User: The target is DNA-directed RNA polymerase subunit Rpo5 from Thermococcus kodakarensis.

Target sequence: MAAKKEFNIFDHVLVPEHRILSEEEKEELLKKYRIRISQLPQIKASDPAVVALGAKPGDVIEIKRKSPTAGYYYYYRLVVED

Starting minibinder: GESPFERIMRIMEDYVEGRISREEAKRRLLEEAEKSIFMDYYIMIDLFFAVVKSGGRVDEKKLFALADRMEFKNIKRAFKSYLRRLLRRLRSQ

A model of the two together, with the target as the first chain:
Amino acid sequence: MAAKKEFNIFDHVLVPEHRILSEEEKEELLKKYRIRISQLPQIKASDPAVVALGAKPGDVIEIKRKSPTAGYYYYYRLVVED
Amino acid sequence: GESPFERIMRIMEDYVEGRISREEAKRRLLEEAEKSIFMDYYIMIDLFFAVVKSGGRVDEKKLFALADRMEFKNIKRAFKSYLRRLLRRLRSQ
């Protein structure tokens, strides 16, 4: 069976790649987009992905997500206490 | 000034009205989404093209479940309303 080269939004969800940004990367991110850290969407410290990464409140995680239109894109979440 | 959401909606309307090509719409929409840190605009773009490429022949339950993954309540509500209008428009053709 040939592998699909394109994904449509209804066919497939791969496990997204997650990583914790360094403090420098976090600062660069906020500056690039001209936002405050409080404007980031939040994820609870108890979330399984957060626990698996060893991330803690105050960390910003980067998530790579597949998109049938863009190929892939990154988005970011601030870890917060439960 | 015009919000990123308003610019995206205008590009989508330009495409639906035939004022720009699919490739131009895709390029402009992705440029707008890239200026933002939020996944919501990418979700909007993906859902938009799923609807228009099928002529509105989509599983609505799946479509709106994916829209519900948007994180900003005000743009989620506005975009879901738009999707309902777009579906009616495409299905009346």
């Amino acid at each position: 069976m040939a592998a699909k080269k394109e994904f449509n939004i209804f066919d497939h969800v791969l496990v997204p790649e997650h990583r914790i940004l360094s403090e420098e990367e976090k600062e660069e991110l906020l500056k690039k987009y001209r936002i405050r850290i409080s404007q980031l969407p939040q994820i609870k410290a108890s979330d399984p992905a957060v626990v698996a990464l060893g991330a803690k409140p105050g960390d910003v995680i980067e998530i790579k997500r597949k998109s049938p239109t863009a190929g892939y894109y990154y988005y970011y979440r601030l870890v917060v206490e439960d | 000034g015009e919000s990123p959401f308003e610019r995206i909606m205008r590009i989508m309307e330009d495409y639906v009205e035939g004022r720009i090509s699919r490739e131009e719409a895709k390029r402009r929409l992705l440029e707008e989404a890239e200026k933002s840190i939020f996944m919501d605009y990418y979700i909007m773009i993906d859902l938009f093209f799923a609807v228009v490429k099928s002529g509105g022949r989509v599983d609505e339950k799946k479509l709106f479940a994916l829209a519900d993954r948007m994180e900003f309540k005000n743009i989620k509500r506005a975009f879901k309303s738009y999707l309902r209008r777009l579906l009616r428009r495409l299905r009346s053709q």

Advisor: Every structure and binding outcome here is a computed prediction, not a measurement.

User: The first trial mutates binder Asp46 to Asn and Arg69 to Glu. What happens?

Advisor: Asp46 hydrogen-bonds to target Ser67 and Thr69, while Arg69 sits near the like-charged target Arg65. The pair is predicted to be severely damaging. No reliable complex emerges, possibly because those hydrogen bonds need aspartate, though neither mutation is isolated. The starting design remains the baseline.

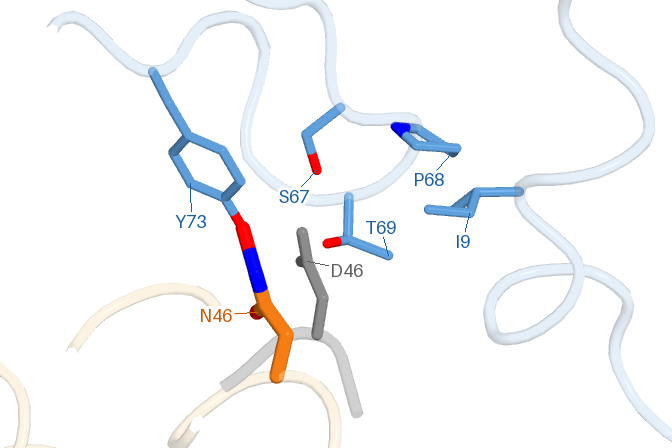
Asp46 to Asn near target Ser67 and Thr69, with the old side chain gray, the new one orange and target residues blue. Throughout, dashed lines are the polar contacts of just the one model drawn; the text follows the consensus of the predictions, so the two can differ.

User: What about Glu34 to Tyr, Lys35 to Met and Ile37 to Trp?

Advisor: The first two graze target Tyr33, and Ile37, in a loop, nestles among target Leu29, Tyr33, Ile35, Leu40 and Tyr76. This is expected to be a much weaker binder. Its placement becomes uncertain; tryptophan may be too bulky for that hydrophobic patch.

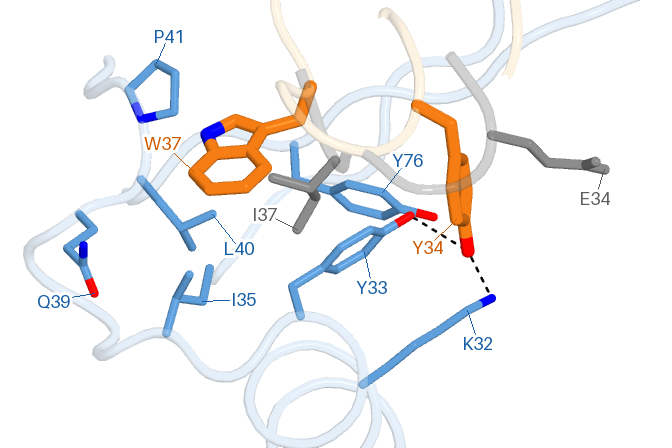
Ile37 to Trp and Glu34 to Tyr near target Tyr33, Leu40 and Tyr76.

User: Met39 to Asp and Phe72 to Tyr?

Advisor: Met39 lies against target Tyr73 and Tyr75, and Phe72 brushes target Pro41. These mutations are predicted to be advantageous and enter the baseline. Asp39 forms salt bridges with target Arg65 and Arg77 while Tyr72 stays peripheral, so charge pairing is the likelier explanation.

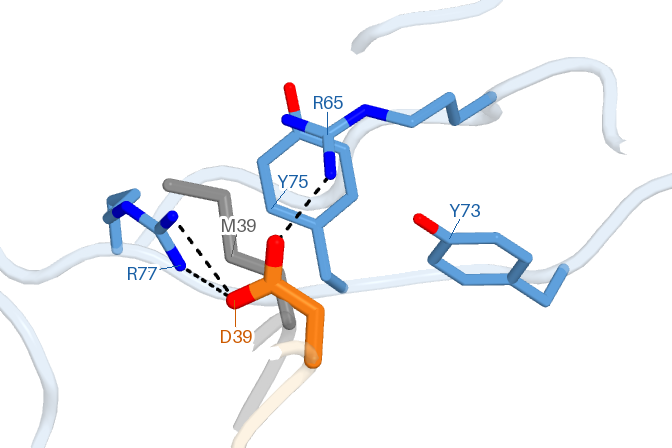
Met39 to Asp near target Arg65, Tyr75 and Arg77.

User: Glu71 to Asp and Arg85 to Lys?

Advisor: Neither residue steadily touches the target in this baseline. The pair is predicted to be tolerated, and is not kept. Asp71 makes a salt bridge with target Arg77, without evident benefit.

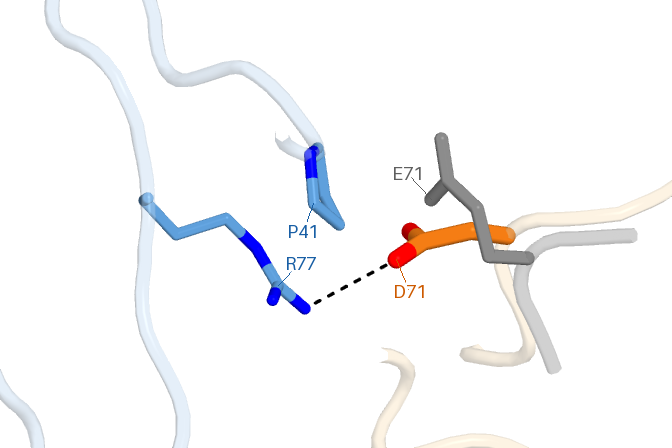
Glu71 to Asp near target Pro41 and Arg77.

User: Leu30 to Gln and Leu66 to Glu?

Advisor: Leu30 rests on target Thr69 and Ala70; Leu66 has no lasting contact. A weaker binder is expected. Gln30 hydrogen-bonds to the backbone of target Thr69, and Glu66 pairs with target Arg65 as binder Asp39 loses it. One salt bridge may simply replace another while nonpolar packing is lost.

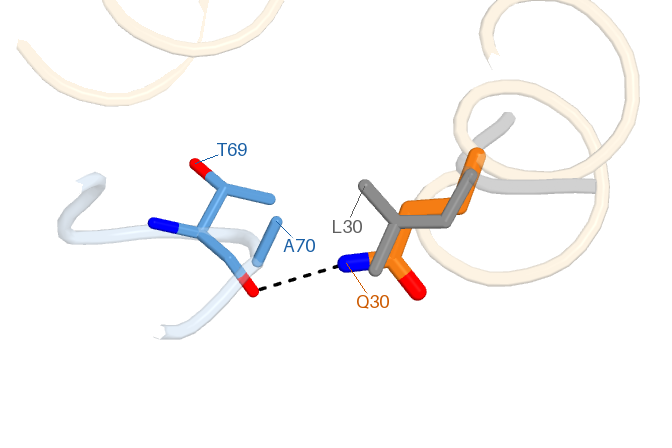
Leu30 to Gln near target Thr69 and Ala70.

User: Ile37 to Met, Ile45 to Gln, Asp46 to Gln and Leu47 to Met?

Advisor: Ile37 occupies the hydrophobic patch, Ile45 and Asp46 meet target Thr69, and Leu47 has no regular partner. The set is predicted to be highly damaging. No dependable binding mode remains. Losing Asp46 is again a suspect, but the other mutations could contribute.

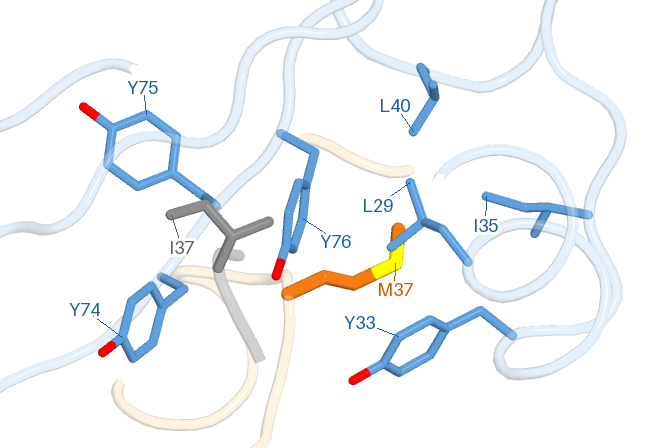
Ile37 to Met near target Tyr33 and Tyr76, with the old binder overlaid on the new pose.

User: Asp39 to Lys, Ala65 to Glu and Arg85 to Lys?

Advisor: Only Asp39 engages the target, bridging its Arg65 and Arg77 and touching its Tyr75. The variant is expected to be a weaker binder. Lys39 keeps the tyrosine contact but brings positive charge beside both arginines, probably trading attraction for repulsion.

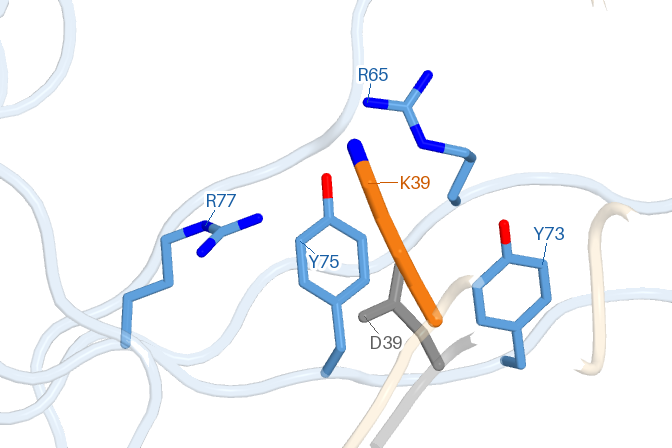
Asp39 to Lys near target Arg65, Tyr75 and Arg77.

User: Leu30 to Ser, Ile37 to Pro, Lys62 to Glu and Leu63 to Phe?

Advisor: Leu30 covers target Thr69 and Ala70, Ile37 fills the hydrophobic patch, and the others lack steady contacts. Together they are predicted to be very damaging. Ser30 loses its partners, and Pro37 gains a backbone hydrogen bond with target Tyr76 but covers less of the patch. Binder Asp46 also packs less closely, so the harm may be cumulative.

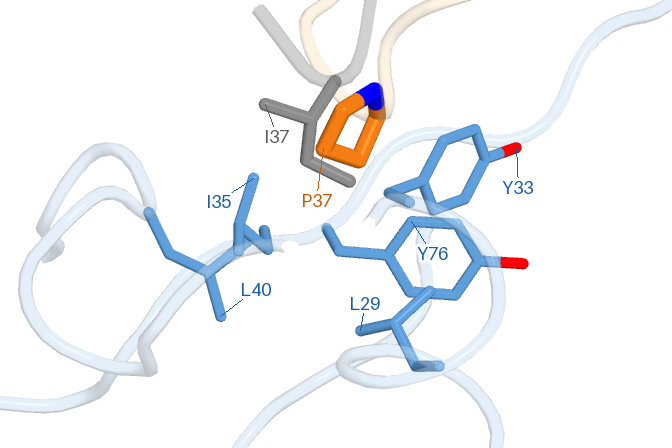
Ile37 to Pro near target Tyr33, Leu40 and Tyr76.

User: Asp59 to Gln and Arg69 to Tyr?

Advisor: Neither consistently reaches the target in the baseline. Predicted binding is about the same, so the baseline stands. Tyr69 meets target Val13, but binder Asp46 loses packing against target Ser67 and Pro68; gains and losses may cancel.

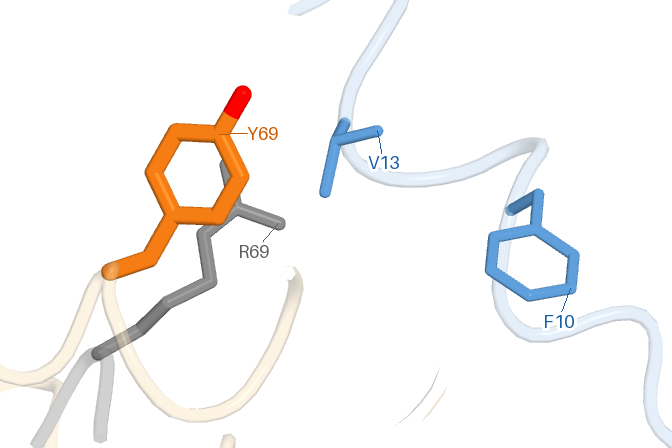
Arg69 to Tyr near target Phe10 and Val13.

User: Asp39 to Lys, Arg69 to Glu and Glu71 to Asp?

Advisor: Asp39 holds target Arg65 and Arg77, while the other two have no stable partners. This is expected to be a stronger binder, and becomes the baseline. Glu69 now pairs with target Arg65, and Asp71 with target Arg77 while touching target Pro41. Lys39 lies along target Tyr73 and Tyr75. The acids plausibly take over the salt bridges and offset the lysine's charge. Glu69's presence here also points toward Asn46 as the first trial's problem.

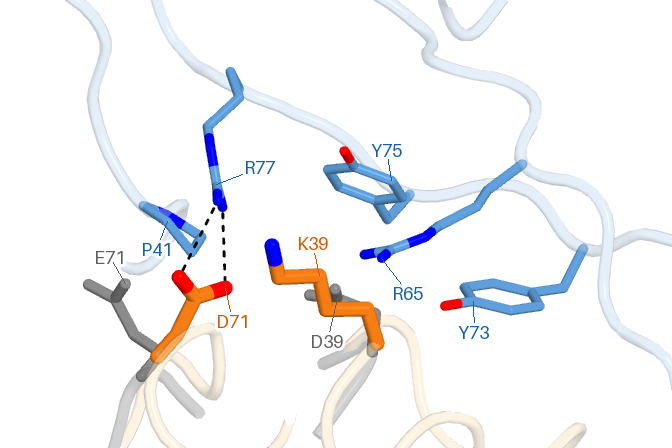
Asp39 to Lys and Glu71 to Asp near target Pro41, Arg65 and Arg77.

User: Leu30 to Asn, Ile37 to Pro and Tyr42 to Phe?

Advisor: Leu30 touches target Thr69 and Ala70, Ile37 the hydrophobic patch, and Tyr42 target Ala70 and Tyr73. The combination is predicted to be tolerated, leaving the baseline unchanged. Phe42 keeps the same partners, and Pro37 both packs against and backbone-bonds to target Tyr76. Unlike serine, Asn30 still reaches target Thr69 and Ala70, which may partly explain why this proline variant holds up.

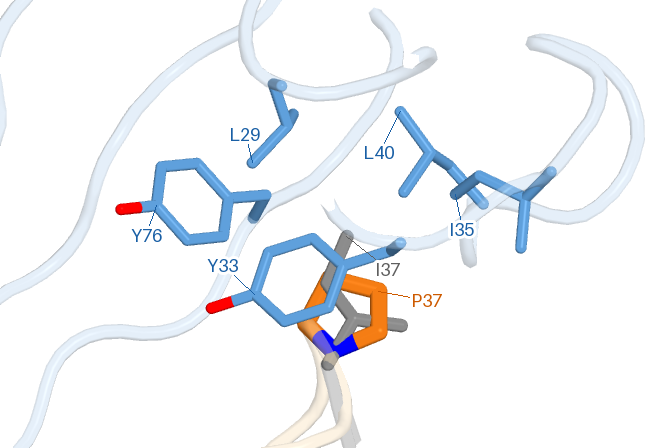
Ile37 to Pro near target Leu29, Tyr33 and Tyr76.

User: Arg22 to Glu, Ser36 to His, Ala65 to Glu and Lys76 to Arg?

Advisor: Ser36 skims target Tyr33; the rest make no sustained contact. Binding is expected to be essentially unchanged, and none is kept. His36 likewise only skims that tyrosine, consistent with mutations outside the interface core.

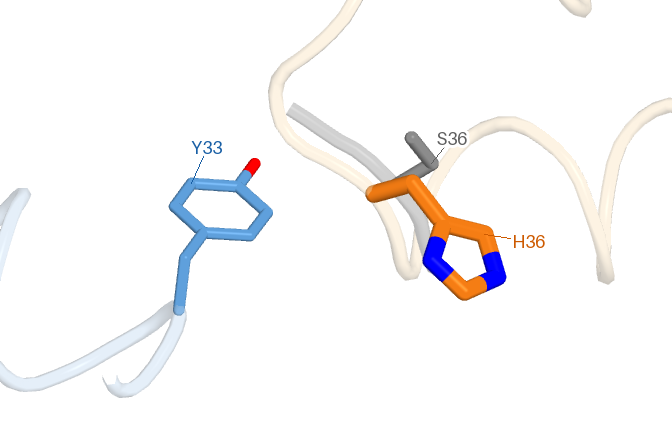
Ser36 to His near target Tyr33.

User: Ser36 to Met, Ile37 to Glu, Tyr42 to Phe and Glu69 to Lys?

Advisor: Ser36 borders the patch holding Ile37, Tyr42 contacts target Ala70 and Tyr73, and Glu69 pairs with target Arg65. A far weaker binder is expected. The binder shifts, Glu37 exchanges hydrophobic packing for hydrogen bonds and approaches the like-charged target Glu62, and Lys69 makes no salt bridge. Both losses probably matter, despite Met36 settling against target Lys32 and Tyr33.

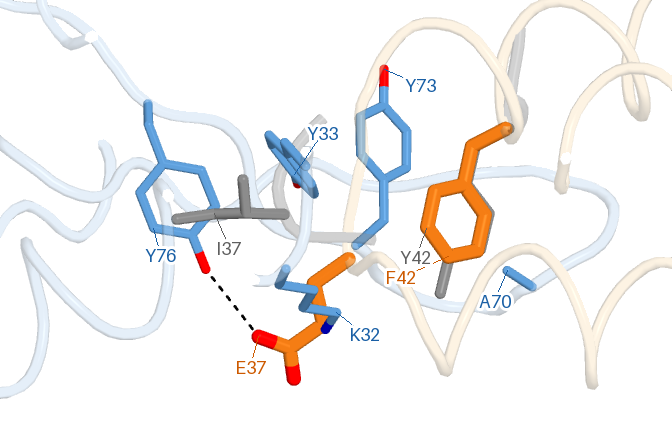
Ile37 to Glu and Tyr42 to Phe near target Tyr33, Tyr73 and Tyr76, with the old binder overlaid on the new pose.

User: Lys53 to Asn and Lys62 to Leu?

Advisor: Neither lysine has a persistent target contact. The mutations are predicted to be damaging. Their replacements have none either, although packing against target Pro41, Ser67 and Tyr73 diminishes elsewhere. The contacts offer no direct explanation.

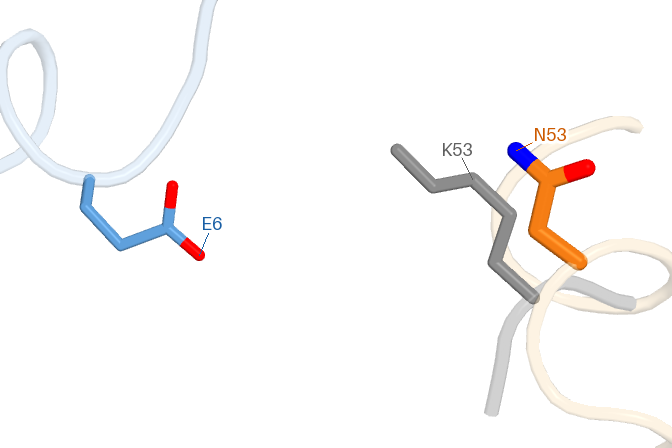
Lys53 to Asn near target Glu6.

User: Lys39 to Met, Ile45 to His and Glu69 to Trp?

Advisor: Lys39 leans on target Tyr73 and Tyr75, Ile45 on target Thr69, and Glu69 bridges to target Arg65. This trial is predicted to be severely damaging. The binder has no convincing placement. Since the starting design accommodates Met39, histidine or tryptophan is the likelier cause, perhaps through crowding.

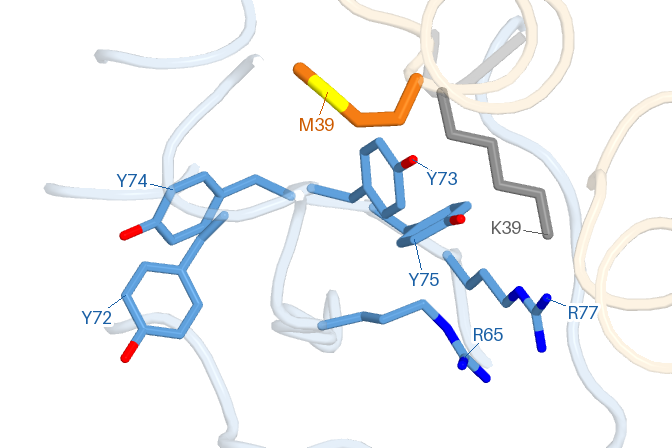
Lys39 to Met near target Arg65, Tyr73 and Tyr75.

User: Ser36 to His, Ala65 to Glu, Tyr72 to Gln and Arg85 to Lys?

Advisor: Ser36 grazes target Tyr33, Tyr72 now rests on target Pro41, and the others lack steady partners. The result is expected to be a stronger binder and becomes the baseline. Gln72 gives up the proline contact and the others add nothing, so contacts do not explain the gain. Only Gln72 is absent from earlier tolerated trials, but it is never tested alone.

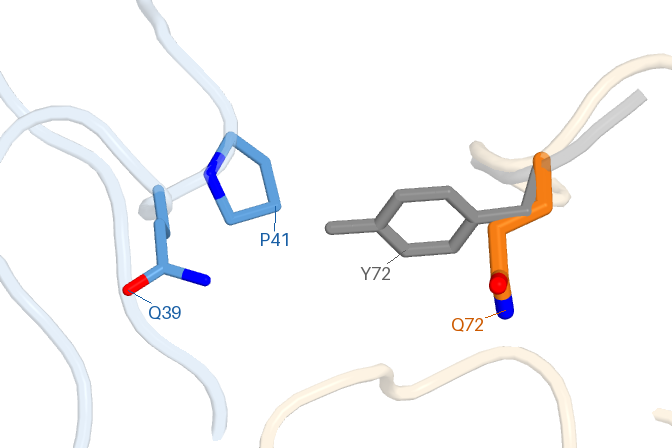
Tyr72 to Gln near target Gln39 and Pro41.

User: Which design is best overall?

Advisor: This latest baseline, which is expected to be a much stronger binder than the start. It carries His36, Lys39, Glu65, Glu69, Asp71, Gln72 and Lys85.

Final sequence: GESPFERIMRIMEDYVEGRISREEAKRRLLEEAEKHIFKDYYIMIDLFFAVVKSGGRVDEKKLFELADEMDQKNIKRAFKSYLRKLLRRLRSQ

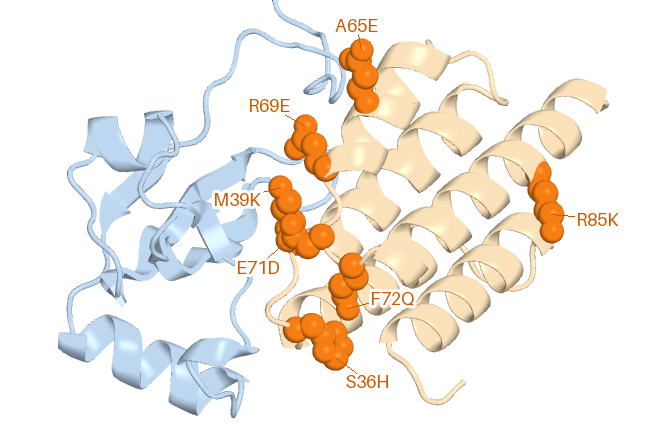
The final complex, with the target pale blue, the binder pale orange and side chains differing from the start as orange spheres.

User: What does this target want from a binder?

Advisor: The predictions favor keeping binder Asp46 hydrogen-bonded to target Ser67 and Thr69, with binder Leu30, Ile45, Phe49 and an aromatic ring at 42 packed around that loop. Binder position 37 suits a compact nonpolar side chain against target Tyr33 and Tyr76: isoleucine, or proline in some combinations. In the final model, binder Ala50, Lys62, Leu63 and Leu66 also cover target Ile9 and Phe10.

Target Arg65 and Arg77 call for acidic partners, either binder Asp39 or, more favorably, Glu69 and Asp71 alongside Lys39.

The predictions argue against replacing Asp46, putting bulky or charged residues at 37, making 45 polar, or using Lys39 without acids paired to those arginines. Because every trial combines mutations, these preferences for individual positions remain inferences.